Designing a minibinder against an archaeal DUF429 protein

Our target is a DUF429 domain-containing protein from Archaea: MKIAGIDLAAKEKNPTGIALMDGRRVKCLTLYTNLQIFSQIIEFQPSIVAIDAPLTLNVKRYADKYLRKYGAMSLKIPSMMELARRGLEVKEYLEGKGYKVIEVFPTATAKILGFYSKDKMDMLSYFQEFGIEGGKNKHEVDALIAAYTGWLYALDKYRKIDGVVIPEENL

We start from this minibinder: NAKEIERAIISFLRNVYKGIKDNLRKLPAEDVIQLFRTIDDALVASPYATDRTKFVYLDLLDDYVKRRRALDAELAQ

A model of the two together, with the target as the first chain:
């Protein structure tokens, strides 16, 4: 099963993390443009694309206190709305090509599963236990966690809160 | 002008892809994917690449991948 994780930046000039997960084999990339991102997804042919970005413009969605406890930020913040606009653009393109797209929140995943660290690189040790080596920077680590959340989604080991897919809490 | 350059890029992409389609069985997938990656790099770097040229590129890549999967499935029979 092939899962792609995307840690999307608001602007193409900023780095976007990509994780291409095929079982326990993971390739991580740092990309910038939608052309680069879409090309990699098309080449990889994932069953699920898990995106770390708001995939809605509904500003009231992030009023739920549950997601704020994991550090979710409001869409009323202009930079978050900018990210949401790009997120929707990416989602709509990929869904138009037939890909299954989900919204994920890597920080929530790490906190729920108990491996969260303020140092993003420290979180790689969790994946090393599965024989997964990947992520050369914080964006690729977030993308890897996004892909892992997509894998839990495929296994039906998830909840959806405010449209965001997170791990099931009862591990 | 800008529109003439855009049309020339699209024509180039479609002509290259026609050659790929006409030789699908003869061309190893690795070589075709490397050619697409070379074109991708050129489009990213080009001041003349428009959104239209990029979406044409993506449509050709998607069509290739779908045709490759169909061919691989046929050969596995």
């Amino acid at each position: 099963m092939k899962i792609a994780g995307i840690d999307l930046a608001a602007k193409e000039k900023n780095p976007t993390g990509i994780a291409l997960m095929d079982g326990r084999r993971v390739k991580c990339l740092t990309l910038y443009t939608n052309l680069q991102i879409f090309s990699q997804i098309i080449e990889f042919q994932p069953s699920i694309v898990a995106i770390d970005a708001p995939l809605t413009l509904n500003v009231k969605r992030y009023a739920d206190k549950y997601l704020r406890k994991y550090g979710a930020m409001s869409l009323k913040i202009p930079s978050m709305m900018e990210l949401a606009r790009r997120g929707l653009e990416v989602k709509e393109y990929l869904e138009g090509k037939g890909y299954k797209v989900i919204e994920v929140f890597p920080t929530a995943t790490a906190k729920i599963l108990g491996f969260y660290s303020k140092d993003k690189m420290d979180m790689l040790s969790y994946f090393q236990e599965f024989g997964i080596e990947g992520g050369k920077n914080k964006h690729e680590v977030d993308a890897l966690i996004a892909a892992y959340t997509g894998w839990l989604y495929a296994l039906d080991k998830y909840r959806k809160i405010d449209g965001v897919v997170i791990p099931e809490e009862n591990l | 002008n800008a529109k003439e350059i855009e049309r020339a890029i699209i024509s180039f992409l479609r002509n290259v892809y026609k050659g790929i389609k006409d030789n699908l069985r003869k061309l190893p997938a690795e070589d075709v994917i490397q050619l697409f990656r070379t074109i991708d790099d050129a489009l990213v770097a080009s001041p003349y690449a428009t959104d239209r040229t990029k979406f044409v590129y993506l449509d050709l890549l998607d069509d290739y991948v779908k045709r490759r999967r169909a061919l691989d499935a046929e050969l596995a029979q």

Every structure and binding effect here is a model prediction, and experiments might show something different.

We begin with D40G, in the binder's second helix, where the aspartate rests against target L35 and hydrogen-bonds to target S39. With D40G, the binder is expected to bind much more tightly. The glycine only grazes L35, and binder V44 takes over from L43 in packing against that leucine. Removing a charge beside a hydrophobic side chain may be worth more than the lost hydrogen bond. This becomes our template, the design we build on and compare against.

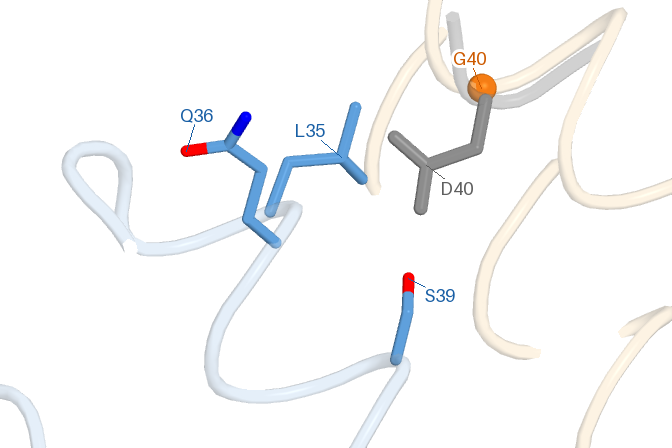
D40G near target L35, Q36 and S39, with the old side chain gray, the new one orange and target residues blue. Here and below, any dashes link polar atoms that lie close in one sampled model; the text follows the consensus of the predictions, so the two can differ.

Next is R52K, at a third-helix arginine with no lasting target contact. In this model, R52K appears to leave the binder no better or worse at binding. The lysine makes no lasting contact either and keeps the charge, so the target probably sees little difference. We keep the template.

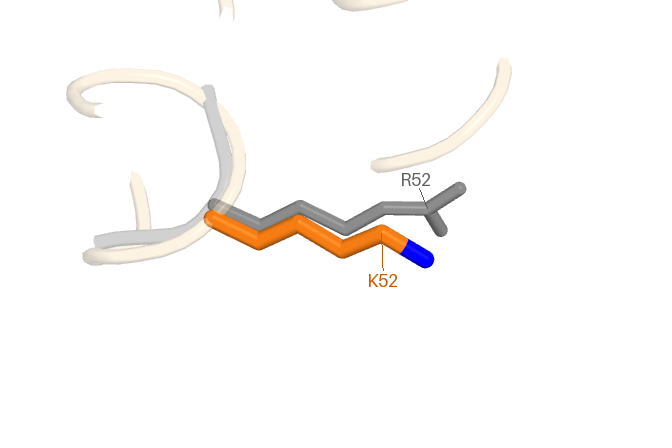
R52K, with no target residue close enough to draw.

Further along that helix we try D62E, where the aspartate lies against target I42. D62E has essentially no effect on predicted binding. The longer glutamate still touches I42 and also packs against target K97, forming a salt bridge. Its extra flexibility may offset that gain, and we stay with aspartate.

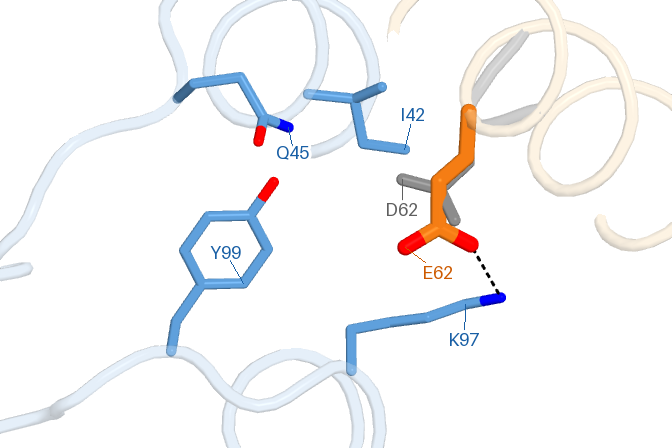
D62E with target I42, Q45, K97 and Y99.

Now take R37H+K54H. Binder R37, in the second helix, forms a salt bridge with target E43, while K54, in the third, packs against target L35. The pair is a predicted gain for binding. H37 hydrogen-bonds to E43 and packs against it, H54 keeps the L35 contact, and binder I33 slips away from E43. Compact, largely neutral rings may suit these sites, though we cannot credit either alone. Both enter the template.

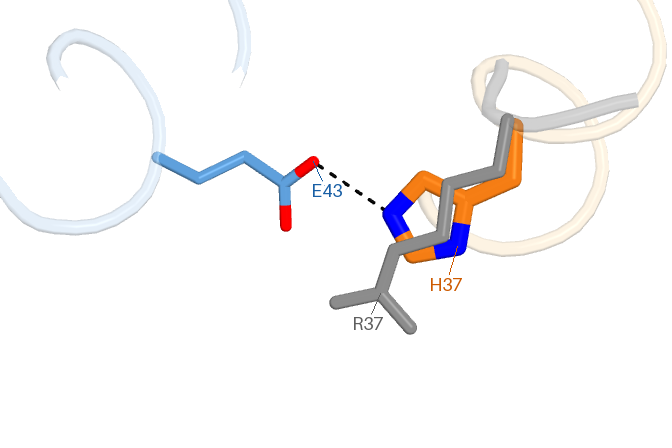
R37H beside target E43.

V65L changes a third-helix valine that touches target Q45. With V65L, the binder is expected to bind about as tightly. The leucine meets target I42 and E43 instead, and binder L43 regains its contact with target L35. This looks like an even trade, and the template stands.

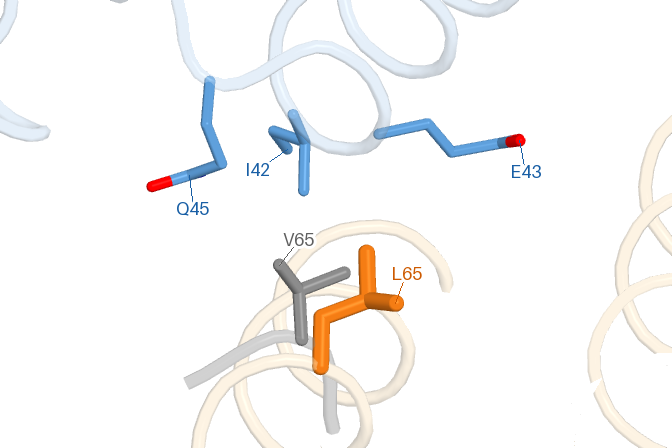
V65L among target I42, E43 and Q45.

The next candidate is R14E+P28S+I33M+T53V. Binder I33, in the second helix, just brushes target E43, while R14 in the first helix, P28 in a loop and T53 in the third helix have no steady contact. In this model, the combination appears to leave the binder better at binding. M33 packs against E43, while binder H37 and L61 stop doing so, and the other new residues stay off the target. Methionine's reach is a plausible explanation, but effects on the binder's fold or charge could also contribute. We carry all four forward.

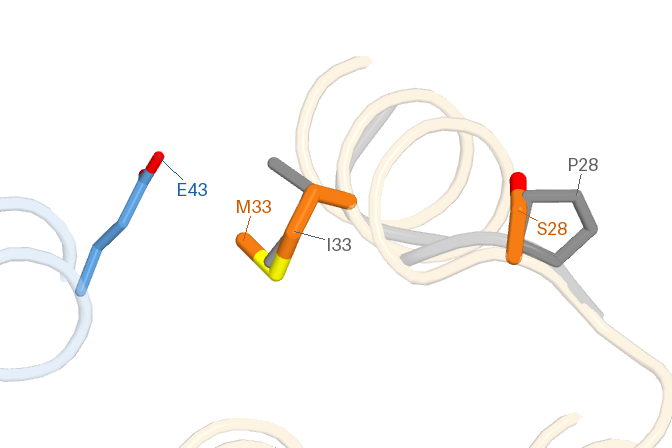
I33M and P28S, with target E43.

Consider L58W+R69L, both in the third helix. Binder L58 nestles among target L35, F38, S39, I42 and Y93, and R69 packs against and hydrogen-bonds to target Q45. Introduced together, these substitutions severely impair predicted binding. The model finds no reliable placement for the binder, so we have no new contacts to read. Tryptophan may be too bulky for the leucine's site, although this pair does not isolate it. We take neither.

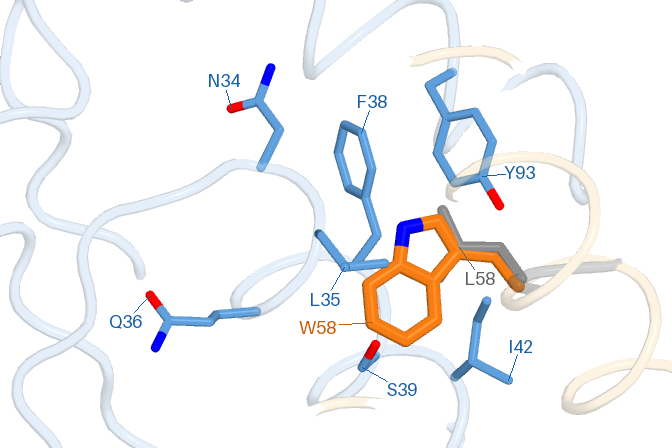
L58W laid onto the template's pose, among target L35, F38, S39, I42 and Y93.

A helical turn from position 58, L61Y replaces a leucine lying on target S39 and I42. L61Y is a predicted loss for binding. The tyrosine keeps those partners and adds packing and a hydrogen bond with target E43, so the contacts do not explain the result. Perhaps the ring fits less comfortably. Leucine stays.

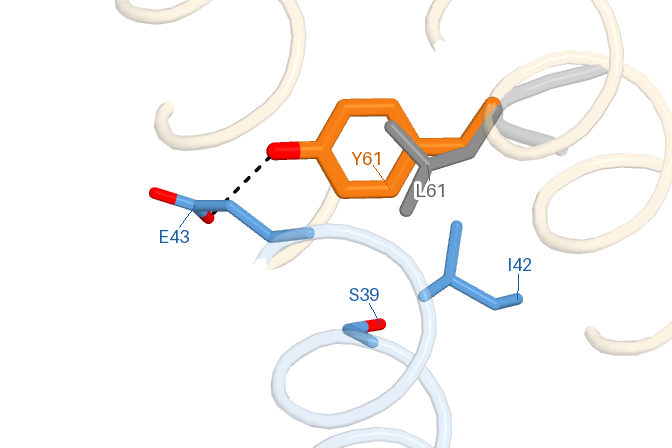
L61Y with target S39, I42 and E43.

Back in the second helix, we try L43M+V44Y. Binder L43 hardly reaches target L35, whereas V44 packs against target L35 and Q36. With this pair, the binder is expected to bind far less tightly. M43 has no steady contact, and Y44 packs against and hydrogen-bonds to Q36 but leaves L35. Binder R69 also loses its packing on target Q45. Giving up nonpolar cover on L35 may be the cost, though the substitutions are not separated. We discard both.

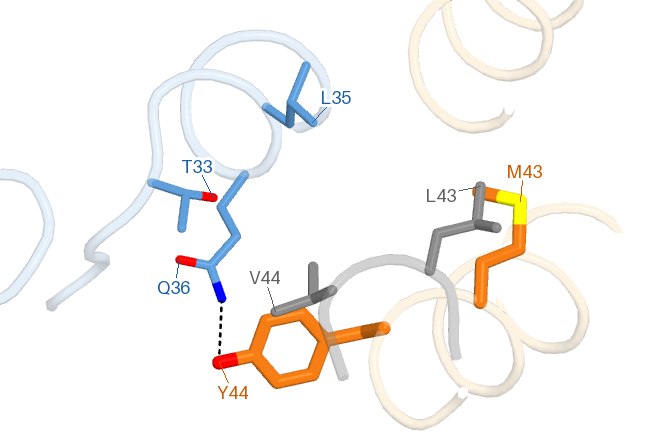
V44Y and L43M near target T33, L35 and Q36.

L58R returns us to the binder leucine surrounded by target L35, F38, S39, I42 and Y93. In this model, L58R appears to leave the binder much worse at binding. No dependable complex emerges, and here a single substitution is responsible. Arginine would put a long, charged group in a mostly hydrophobic site. Taken with the tryptophan candidate, this suggests the site needs a nonpolar residue of about leucine's size. We retain L58.

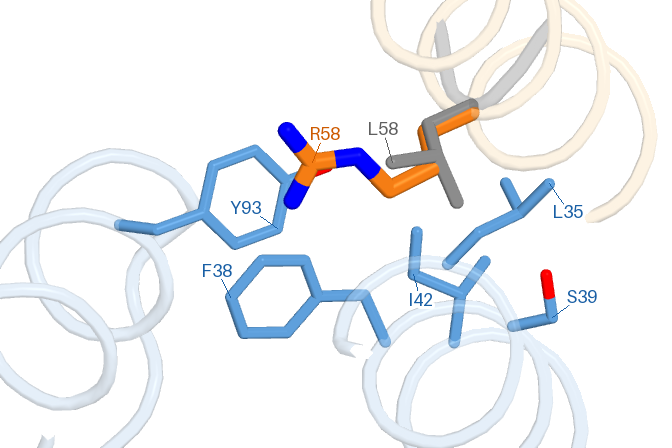
L58R laid onto the template's pose, among target L35, F38, S39, I42 and Y93.

Next comes S28A+H37R. The binder's loop serine has no steady contact, and H37 hydrogen-bonds to target E43. Together they have no appreciable effect on predicted binding. A28 stays off the target, and R37 restores the original salt bridge. E43 seems content with either partner, which cautions us against crediting the earlier gain to H37 alone. The template is unchanged.

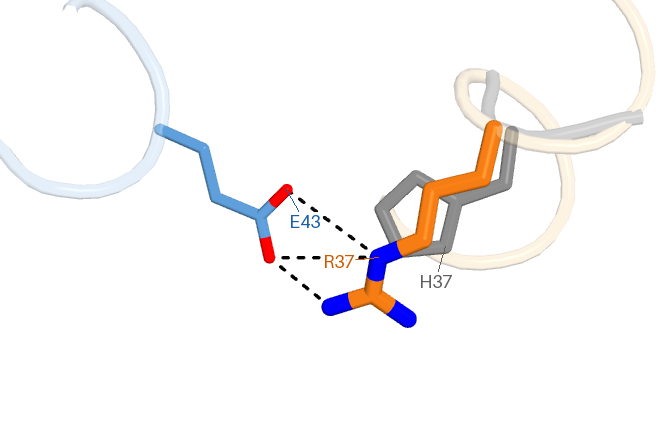
H37R beside target E43.

Now we try H37N+L61H+D62E+V65I. In the template, H37 hydrogen-bonds to target E43, L61 lies on target S39 and I42, D62 touches I42 and forms a salt bridge with target K97, and V65 meets target Q45. This set is a large predicted loss for binding.

N37 loses E43 and H61 loses I42, while E62 keeps its partners and I65 touches E43 and Q45. Elsewhere, binder V44 leaves target Q36, and binder R69 approaches the like charge of target K2. Since D62E alone was neutral earlier, the lost contacts at 37 and 61 are the likelier suspects. We adopt none of these.

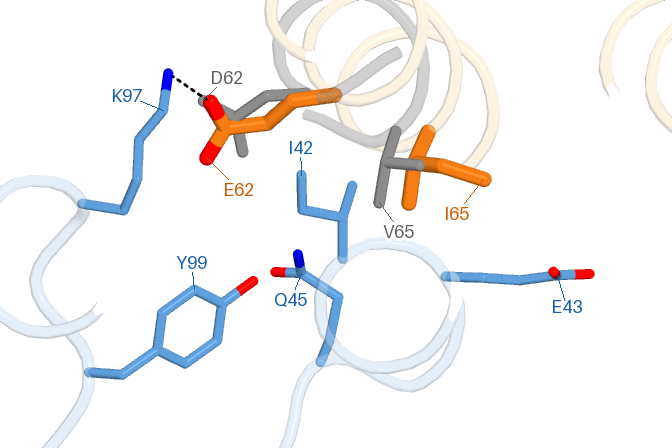
D62E and V65I with target I42, E43, Q45, K97 and Y99.

In H54R+R69L, we replace the binder histidine on target L35 and the arginine that hydrogen-bonds to target Q45. With both, the binder is expected to bind about as tightly. R54 still packs against L35, L69 touches Q45 without the hydrogen bond, and binder V65 picks up target I42. That bond seems dispensable, which points toward tryptophan as the trouble in L58W+R69L. We keep the template.

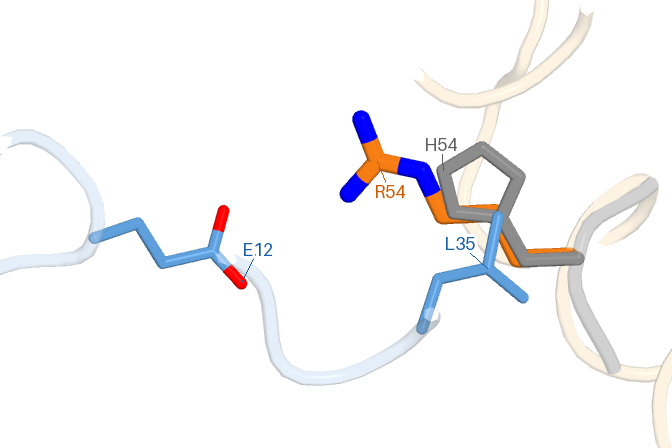
H54R with target E12 and L35.

Then there is H37F+V44A+H54F+L61V. These binder positions currently supply a hydrogen bond to target E43, packing on L35 and Q36, further packing on L35, and packing on S39 and I42, respectively. In this model, the set appears to leave the binder far worse at binding. We get no trustworthy arrangement of the two proteins. Phenylalanine cannot replace the hydrogen bond, and alanine and valine offer less packing surface, but we cannot apportion the blame. The template remains.

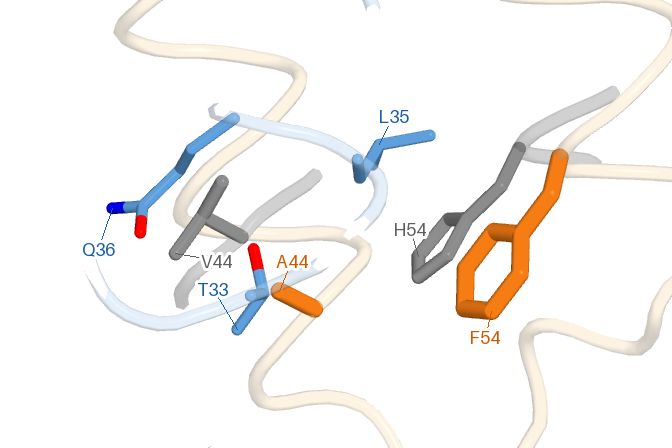
V44A and H54F near target T33, L35 and Q36.

R69K alters only the binder arginine that packs against and hydrogen-bonds to target Q45. It has little or no effect on predicted binding. The lysine makes no steady target contact, again suggesting that this end of the interface contributes little. We leave arginine in place.

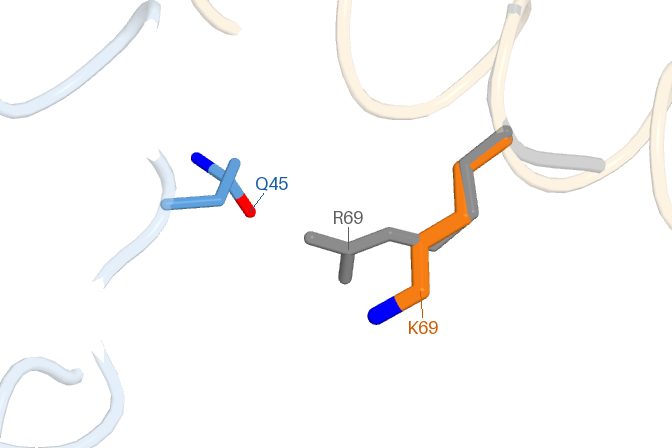
R69K near target Q45.

We turn to L43A+V44L+D59Y+D62N. Binder L43 skims target L35, and V44 packs against L35 and Q36. Binder D59 and D62 both form salt bridges with target K97, and D62 also touches I42. The combination is a large predicted loss for binding. The model cannot settle on a convincing complex. Removing both negative charges beside K97 is a plausible cause, though the second-helix substitutions may matter too. We set this candidate aside.

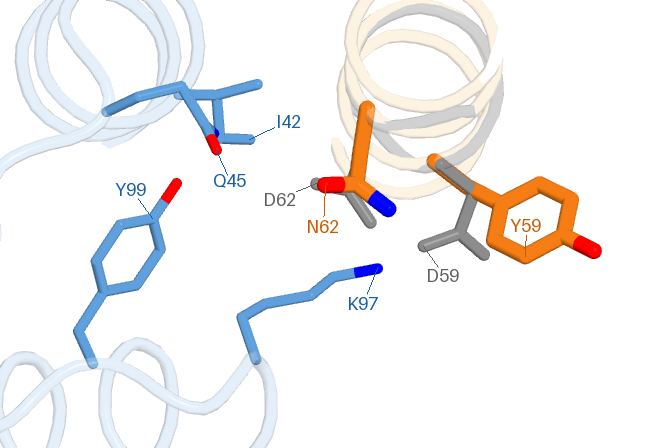
D62N and D59Y laid onto the template's pose, near target I42, Q45, K97 and Y99.

Our best design is therefore the template carrying R14E+P28S+I33M+R37H+D40G+T53V+K54H. It has a confidently modelled interface and is predicted to bind much better than the starting design.

Here is its sequence: NAKEIERAIISFLENVYKGIKDNLRKLSAEDVMQLFHTIGDALVASPYATDRVHFVYLDLLDDYVKRRRALDAELAQ

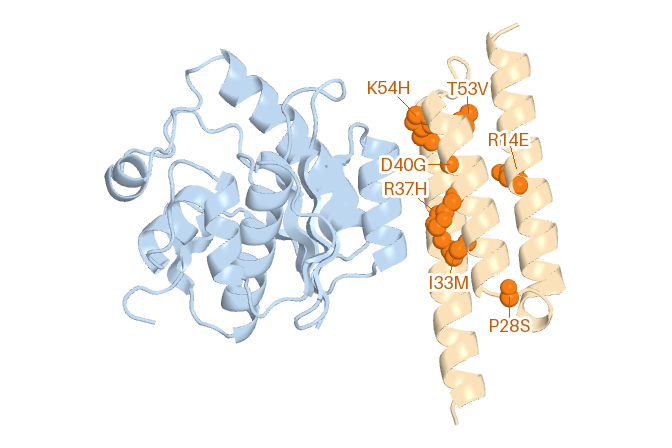
The final complex, with the target pale blue, the binder pale orange and side chains that differ from the start as orange spheres.

So what does this target want? The predictions favor close, mainly nonpolar packing on its helical surface around L35, F38, S39, I42 and Y93. Binder L58 sits at the center, with L61 on S39 and I42, F55 on Y93, and V44, H54 and Y57 around L35. At binder position 40, glycine is strongly favored over aspartate.

Around that core, the predictions favor histidine or arginine at binder position 37 to engage target E43, with M33 packing alongside. They also lean toward acidic residues at 59 and 62 facing target K97, although those charges were only removed alongside other changes. Binder positions 52, 65 and 69 tolerate the conservative substitutions tried singly.

The predictions argue against a charged or probably even a bulkier residue at 58, and against tyrosine at 61. They also counsel care at 44, since every combination that replaced this valine fared much worse. In these models, an added hydrogen bond is no guarantee of tighter binding, and preserving the fit of the nonpolar core appears to come first.